User: I'm looking at a nanobody meant to bind an aspartyl protease from an unclassified Candidatus Kentron. Residues are numbered straight along each chain, not by an antibody scheme.
Target sequence: MGMFKKSVTVSNLFHMDKRFQADFWVDTGALYSFIPEDFLEEIHVEPTGKRNLILADGRTDTRLFGACNFEIDGFEEAVPCPIIFAPKASLFLLGATALENFGVGVDPISRDLKPILAVMGGFLASSGKAN
Starting nanobody: QVQLQESGGGLVQAGGSLRLSCAVSGILVSSLNSYWYRQAPGKQRELVAIIFSDGNQDYADSAKGRFTISRDNTKNTVYLQMDNLKPEDTAVYYCNAQRNGVSYWGQGTQVTVSS

A model of the two together, with the target as the first chain:
Amino acid sequence: MGMFKKSVTVSNLFHMDKRFQADFWVDTGALYSFIPEDFLEEIHVEPTGKRNLILADGRTDTRLFGACNFEIDGFEEAVPCPIIFAPKASLFLLGATALENFGVGVDPISRDLKPILAVMGGFLASSGKAN
Amino acid sequence: QVQLQESGGGLVQAGGSLRLSCAVSGILVSSLNSYWYRQAPGKQRELVAIIFSDGNQDYADSAKGRFTISRDNTKNTVYLQMDNLKPEDTAVYYCNAQRNGVSYWGQGTQVTVSS
Repeated sequence: MGMFKKSVTVSNLFHMDKRFQADFWVDTGALYSFIPEDFLEEIHVEPTGKRNLILADGRTDTRLFGACNFEIDGFEEAVPCPIIFAPKASLFLLGATALENFGVGVDPISRDLKPILAVMGGFLASSGKAN
Repeated sequence: QVQLQESGGGLVQAGGSLRLSCAVSGILVSSLNSYWYRQAPGKQRELVAIIFSDGNQDYADSAKGRFTISRDNTKNTVYLQMDNLKPEDTAVYYCNAQRNGVSYWGQGTQVTVSS
């Protein structure tokens, strides 16, 4: 269970001045991040498709799907992430695809997000200064 | 090492078409979220189109209906097809890709649309 929150600034992919900040529950069990639809409407995010979801109670629900820029407190870069339009008053959830896009994982001891080193086919993260 | 190389820019008359290519080496495009940005003189860089690793796409309002982002995994290349070009589309176009918190940028390709 994700038992902690991170402050996230969410902005429109195409209009960076349209944004809001909210505390997101970190939820590694959710593939996509969830944002209440009224917050997305306020920053003019348009859906690009739909996804069929299986809810915790076993019901199937079809939700609007889109993307936003995310800036997670403690990490410098804005990163485009997929999101689900959730009903008004829903929780803000930070899902697995956002964590992967930031290259971070959950540290259960500190209850925080930590960078993950990734080496794929000789690919190395660049720091510019040191090995 | 990861490298992105744009090509396909040039001078075109309004109403014409160009296809930009972003050849990627050192990483598979199928594992990336890929983007086209543009920057006109004196303006901030702006996102034009995005294709996620799962194939979902999105476009700026200025590009919808005229531009198409696509990916060819066998050529490890991302494309931006630009149709019905307008003088306002004049800019340097940059290919960008992201994976695991790392961002990669090309050097850019100039697109100039004459009236």
How does this starting design sit on the target?

Advisor: The model can't say with any confidence. It gives no placement worth trusting, so no contact can be assigned to any binder residue yet. Keep in mind that both the structures and the rankings we discuss are computed; no assay stands behind them. The starting design is our first reference, and each variant is compared with whichever design is the reference at that point.

User: Let's begin with F52Y + V102Y. The binder's Phe52 is in CDR2 and its Val102 is in CDR3, and neither has a reliable contact in the reference. Should this be considered a gain-of-binding variant?

Advisor: No, it is predicted to lose binding, by a plain margin. The variant has no trustworthy placement either, so the contacts don't explain the drop, and the two swaps can't be separated. The starting design stays the reference.

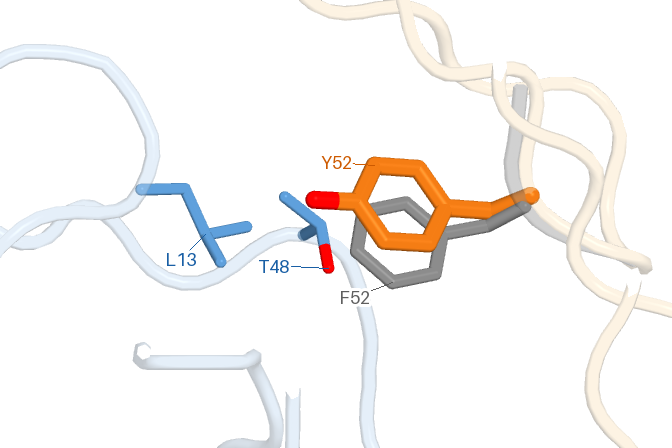
Close-up of F52Y, with the old binder laid onto the new pose: old side chain gray, new one orange, and the target's Leu13 and Thr48 blue. Here and below, any dashes link polar atoms that lie close in one sampled model; the text follows the consensus of the predictions, so the two can differ.

User: Next is N56Q + N100R, with Asn56 in CDR2 and Asn100 in CDR3. Again, the reference shows no dependable contact for either. Would this variant be preferred over the reference for engaging the target?

Advisor: Yes, it is predicted to bind better, and it becomes the new reference. The binder's Gln56 now hydrogen-bonds to the target's Arg51 and lies against its Phe65, while Arg100 rests on the target's Gly103. Both new side chains are longer than asparagine, which may help them reach the surface. The swaps came together, so neither can claim the gain.

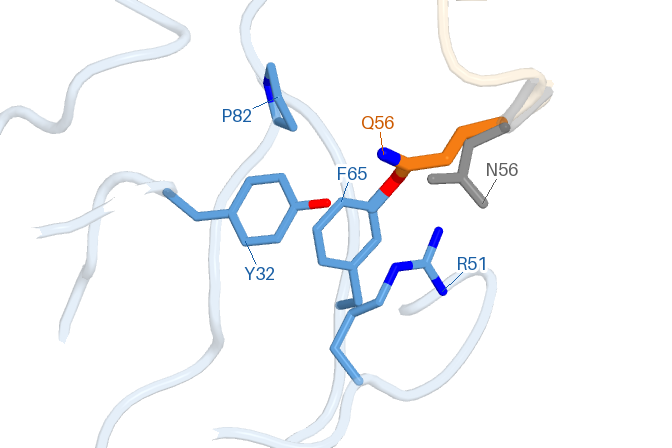
Close-up of N56Q with the target's Tyr32, Arg51, Phe65 and Pro82.

User: In this reference, the binder's Ile50 in CDR2 sits against the target's Pro80. Suppose someone swapped in I50Q. Would that be an upgrade for binding?

Advisor: No, a large downgrade, according to the predictions. The confident placement disappears, and the Pro80 contact with it. A likely reason is polarity: glutamine is a poor substitute for a greasy side chain facing a proline. The reference is unchanged.

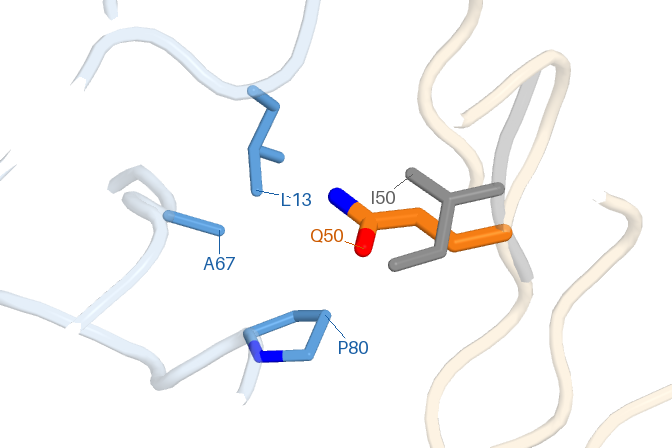
Close-up of I50Q with the target's Leu13, Ala67 and Pro80.

User: The binder's Tyr35, in CDR1, also leans on Pro80. Should Y35V be considered a gain-of-binding variant?

Advisor: No, binding is predicted to be neutral. Val35 keeps no steady contact with the target. Elsewhere, the binder's Gln98 picks up Pro80, while its Leu47 lets go of the target's Leu13. The new Gln98 contact may make up for the lost tyrosine. The reference stays as it is.

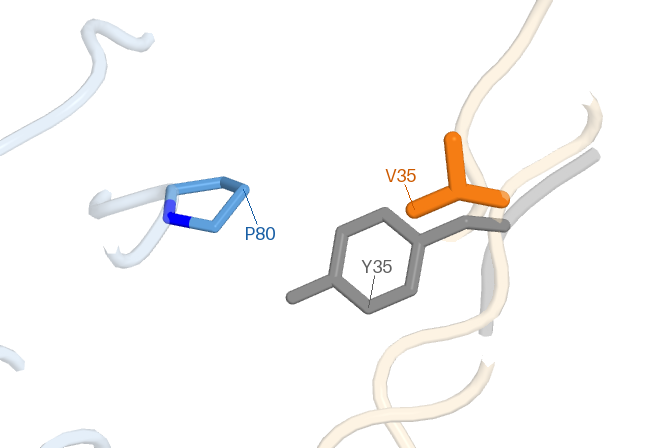
Close-up of Y35V with the target's Pro80.

User: Now I50D + D58Q, both in CDR2. Ile50 touches Pro80, and the binder's Asp58 lies against the target's Leu13, Phe14 and Thr48. Would this variant be preferred over the reference?

Advisor: No, the reference is predicted to bind far better. Neither new residue has a contact that can be trusted, because the placement itself is lost. A charge at position 50 probably suits Pro80 badly, in line with the result for I50Q, but this pair doesn't show how much D58Q contributes. The reference carries on.

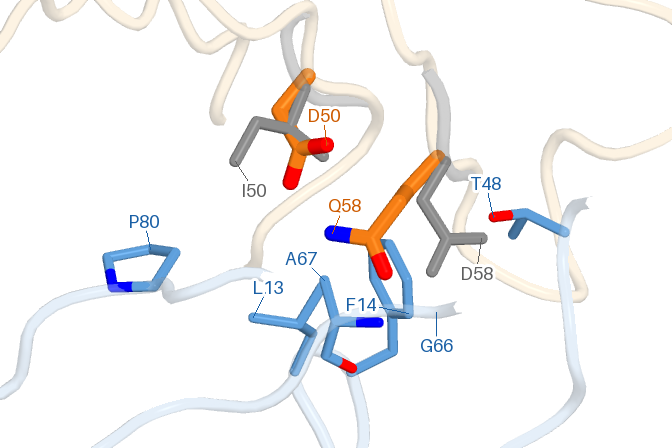
Close-up of I50D and D58Q, with the variant laid onto the earlier design's pose, and the target's Leu13, Phe14, Thr48, Gly66, Ala67 and Pro80.

User: What about I50M + R100S? In the reference, Ile50 meets Pro80 and the binder's Arg100 rests on Gly103. Suppose someone swapped in both. Would that be an upgrade?

Advisor: No, more of a wash, as modelled. Met50 only grazes the target's Leu13, and Ser100 makes light contact with the target's Glu100, Asn101, Phe102 and Gly103. Methionine is still nonpolar, which may be why position 50 tolerates it, though one swap could be masking the other. The reference doesn't change.

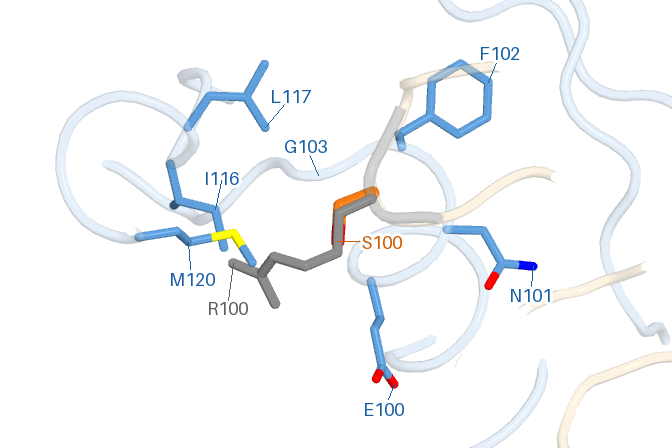
Close-up of R100S with the target's Glu100, Asn101, Phe102, Gly103, Ile116, Leu117 and Met120.

User: Then take position 50 alone, with I50V replacing the isoleucine that touches Pro80. Should it be considered a gain-of-binding variant?

Advisor: No, binding is predicted to be neutral. Val50 loses Pro80 and just brushes Leu13. Valine is smaller but still greasy, so nonpolar character seems to matter more here than the exact shape. The reference holds.

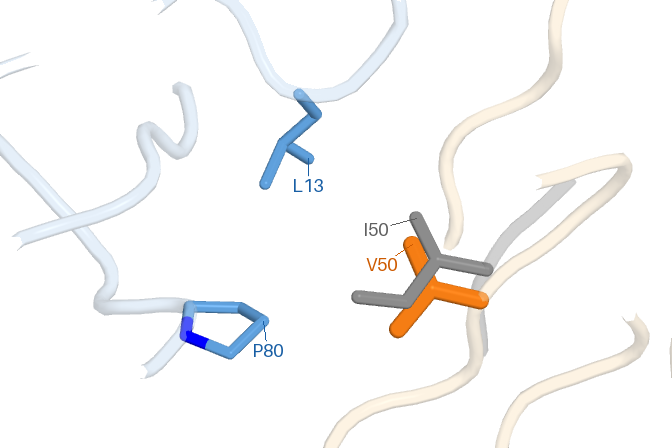
Close-up of I50V with the target's Leu13 and Pro80.

User: Next, Y35F + D58W. Tyr35 sits on Pro80, and Asp58 on Leu13, Phe14 and Thr48. Would this variant be preferred over the reference for engaging the target?

Advisor: No, the reference is predicted to bind better, by a plain margin. The variant has no reliable placement, so neither new side chain can be given a contact. Tryptophan's bulk at position 58 is a reasonable suspect, since Y35V was tolerated, but the pair doesn't prove it. We keep the same reference.

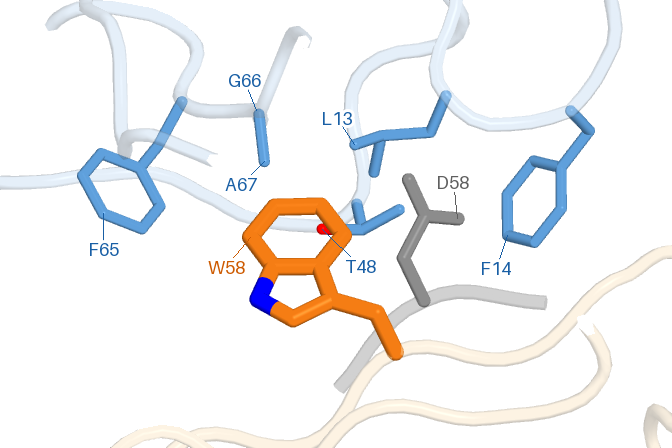
Close-up of D58W with the target's Leu13, Phe14, Thr48, Phe65, Gly66 and Ala67.

User: The binder's Ser53, in CDR2, has no steady contact with the target. Suppose someone swapped in S53T. Would that be an upgrade for binding?

Advisor: Yes, a predicted upgrade, and S53T joins the reference. Thr53 has no steady contact with the target either, so the contacts leave this gain unexplained.

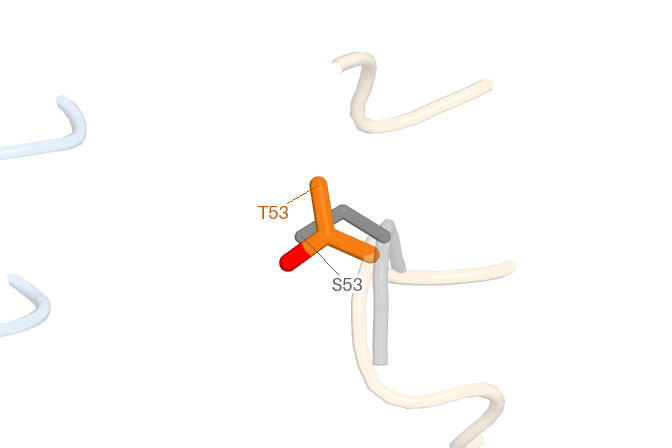
Close-up of S53T; no target residue is close enough to be drawn.

User: With that in place, Asp58 still lies against Leu13, Phe14 and Thr48. Should D58V be considered a gain-of-binding variant?

Advisor: Yes, it is predicted to gain binding, and by a large margin, so it becomes the new reference. Val58 touches the same three target residues. Around it, the binder's Ile50 adds Leu13, and Gln56 adds Thr48 and Gly66, while the binder's Asp54 gives up a salt bridge with Arg51. The likely reason is that a nonpolar side chain suits Leu13 and Phe14 better than a charged one does.

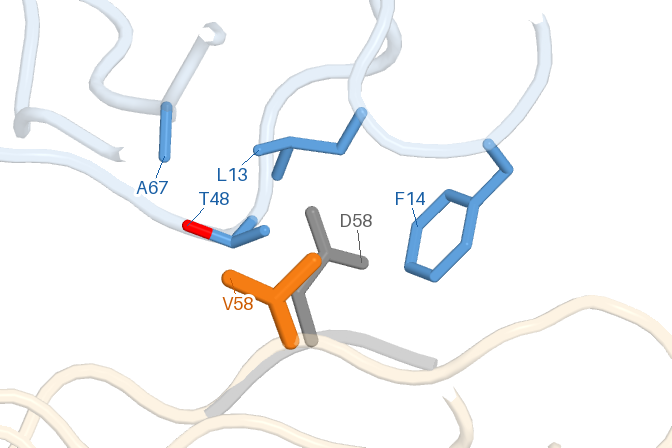
Close-up of D58V with the target's Leu13, Phe14, Thr48 and Ala67.

User: The reference now places the binder's Phe52 against the target's Ala67, Pro80, Cys81 and Pro82. Would F52Y, on its own this time, be preferred over the reference?

Advisor: No, the reference is predicted to bind far better. The swap costs the confident placement and, with it, all four contacts. Tyrosine is phenylalanine plus a hydroxyl, so the added polar group is probably unwelcome among these mostly nonpolar neighbors. The reference stands.

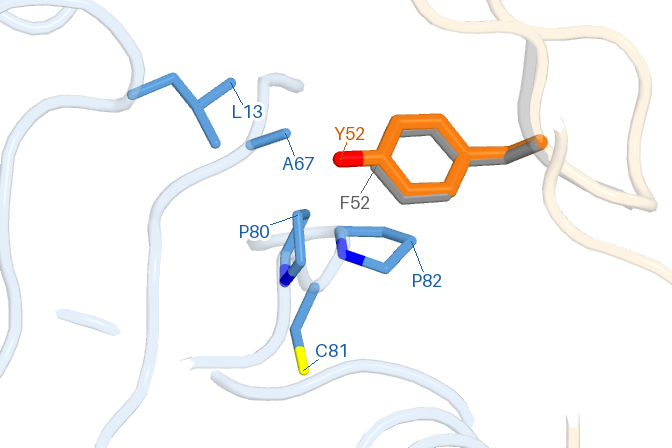
Close-up of F52Y, with the variant laid onto the earlier design's pose, and the target's Leu13, Ala67, Pro80, Cys81 and Pro82.

User: The binder's Asp54, also in CDR2, hydrogen-bonds to the target's Tyr32. Suppose someone swapped in D54F. Would that be an upgrade?

Advisor: No, a large downgrade, as predicted. Phe54 does find Phe65 and Pro82, but the hydrogen bond to Tyr32 is gone, and the binder's Gln56 loses both its packing on Gly66 and its hydrogen bond to that residue's backbone. The new greasy contacts apparently don't repay the lost polar ones. The reference is kept.

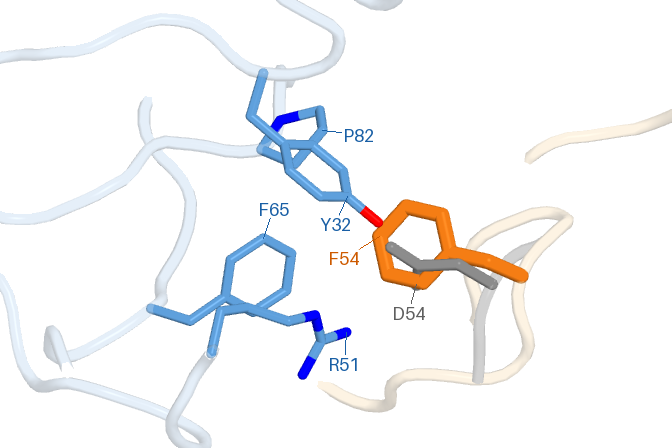
Close-up of D54F with the target's Tyr32, Arg51, Phe65 and Pro82.

User: Now N33D + F52W. The binder's Asn33, in CDR1, hydrogen-bonds to the target's Asn101, and Phe52 covers Ala67, Pro80, Cys81 and Pro82. Should this be considered a gain-of-binding variant?

Advisor: No, it is predicted to lose binding heavily. No trustworthy placement remains. Since F52Y alone fails too, altering Phe52 is a plausible cause, perhaps here through tryptophan's size, but the share owed to N33D is unknown. The reference is the same as before.

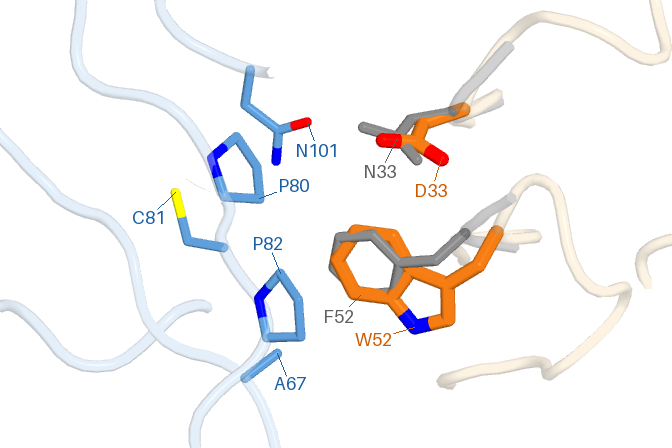
Close-up of N33D and F52W with the target's Ala67, Pro80, Cys81, Pro82 and Asn101.

User: Consider Y35L + Q56L. Tyr35 touches Pro80. Gln56 lies along Thr48, Phe65 and Gly66, with hydrogen bonds to Thr48 and to Gly66's backbone. Would this variant be preferred over the reference?

Advisor: No; neither is predicted to bind better. Leu35 only skims Pro80, while Leu56 trades the hydrogen bonds for contact with Phe65 and Pro82. The binder's Gln98 gains Pro80 but drops its hydrogen bond to Asn101's backbone, and Ile50 loses Leu13. Greasy contact at position 56 may offset the lost polar ones, though the pair hides each swap's own effect. The reference remains.

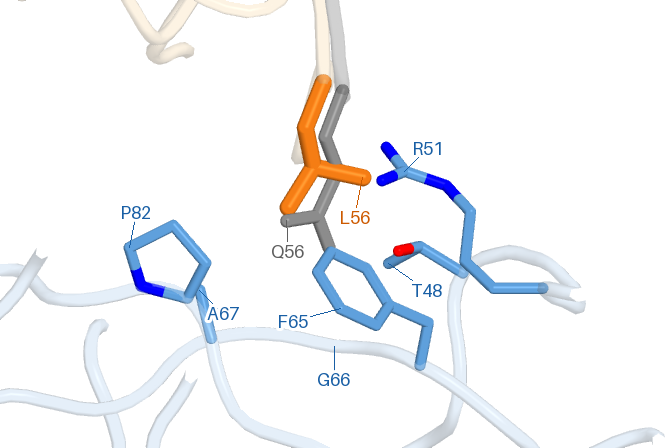
Close-up of Q56L with the target's Thr48, Arg51, Phe65, Gly66, Ala67 and Pro82.

User: And V58L? Val58 touches Leu13, Phe14 and Thr48. Suppose someone swapped in the leucine. Would that be an upgrade for binding?

Advisor: No, a large downgrade, by prediction. Leu58 keeps Phe14 and Thr48 and reaches Ala67, but loses Leu13. The binder's Ile50 also loses Pro80, and Gln56 its hydrogen bond to Gly66's backbone. Leucine is nonpolar too, so its larger size is the likelier problem. The reference stays put.

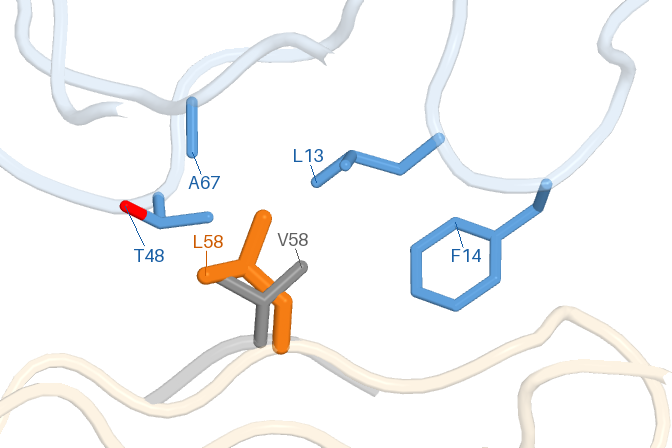
Close-up of V58L with the target's Leu13, Phe14, Thr48 and Ala67.

User: So which design comes out best, and what does this target want from a binder?

Advisor: The best is the reference carrying N56Q, N100R, S53T and D58V, predicted to bind far better than the starting design, now with a confident placement.
Best design: QVQLQESGGGLVQAGGSLRLSCAVSGILVSSLNSYWYRQAPGKQRELVAIIFTDGQQVYADSAKGRFTISRDNTKNTVYLQMDNLKPEDTAVYYCNAQRRGVSYWGQGTQVTVSS

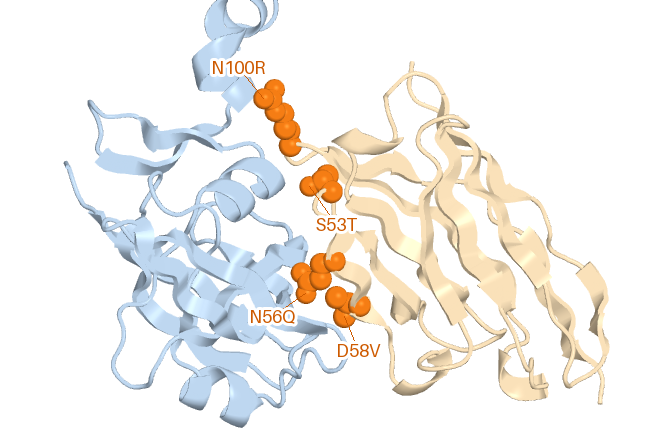
The whole final complex, target pale blue and binder pale orange, with the side chains that differ from the start as orange spheres.

The predictions favor a CDR2 that presents a compact, greasy surface with polar contacts beside it. Position 52 carries much of the interface and wants phenylalanine: tyrosine fails alone, and tryptophan fails in a pair. Position 58 wants a small nonpolar side chain against Leu13, Phe14 and Thr48. Valine beats aspartate there, and leucine appears too big. Position 50 should stay nonpolar; valine is tolerated, glutamine is not, and aspartate fares badly in a pair.

Keep Asp54 for its hydrogen bond to Tyr32. Asn33 bonds to Asn101 and is worth keeping, though its importance was never isolated. Positions 35 and 56 look more forgiving: Y35V is neutral, and so is Y35L + Q56L. In CDR3, Arg100 forms a salt bridge with the target's Glu100, yet R100S was neutral alongside I50M, so its value is uncertain. Threonine at 53 is favored for reasons the contacts don't show. Above all, avoid polar or charged groups facing Pro80, and extra bulk at position 58.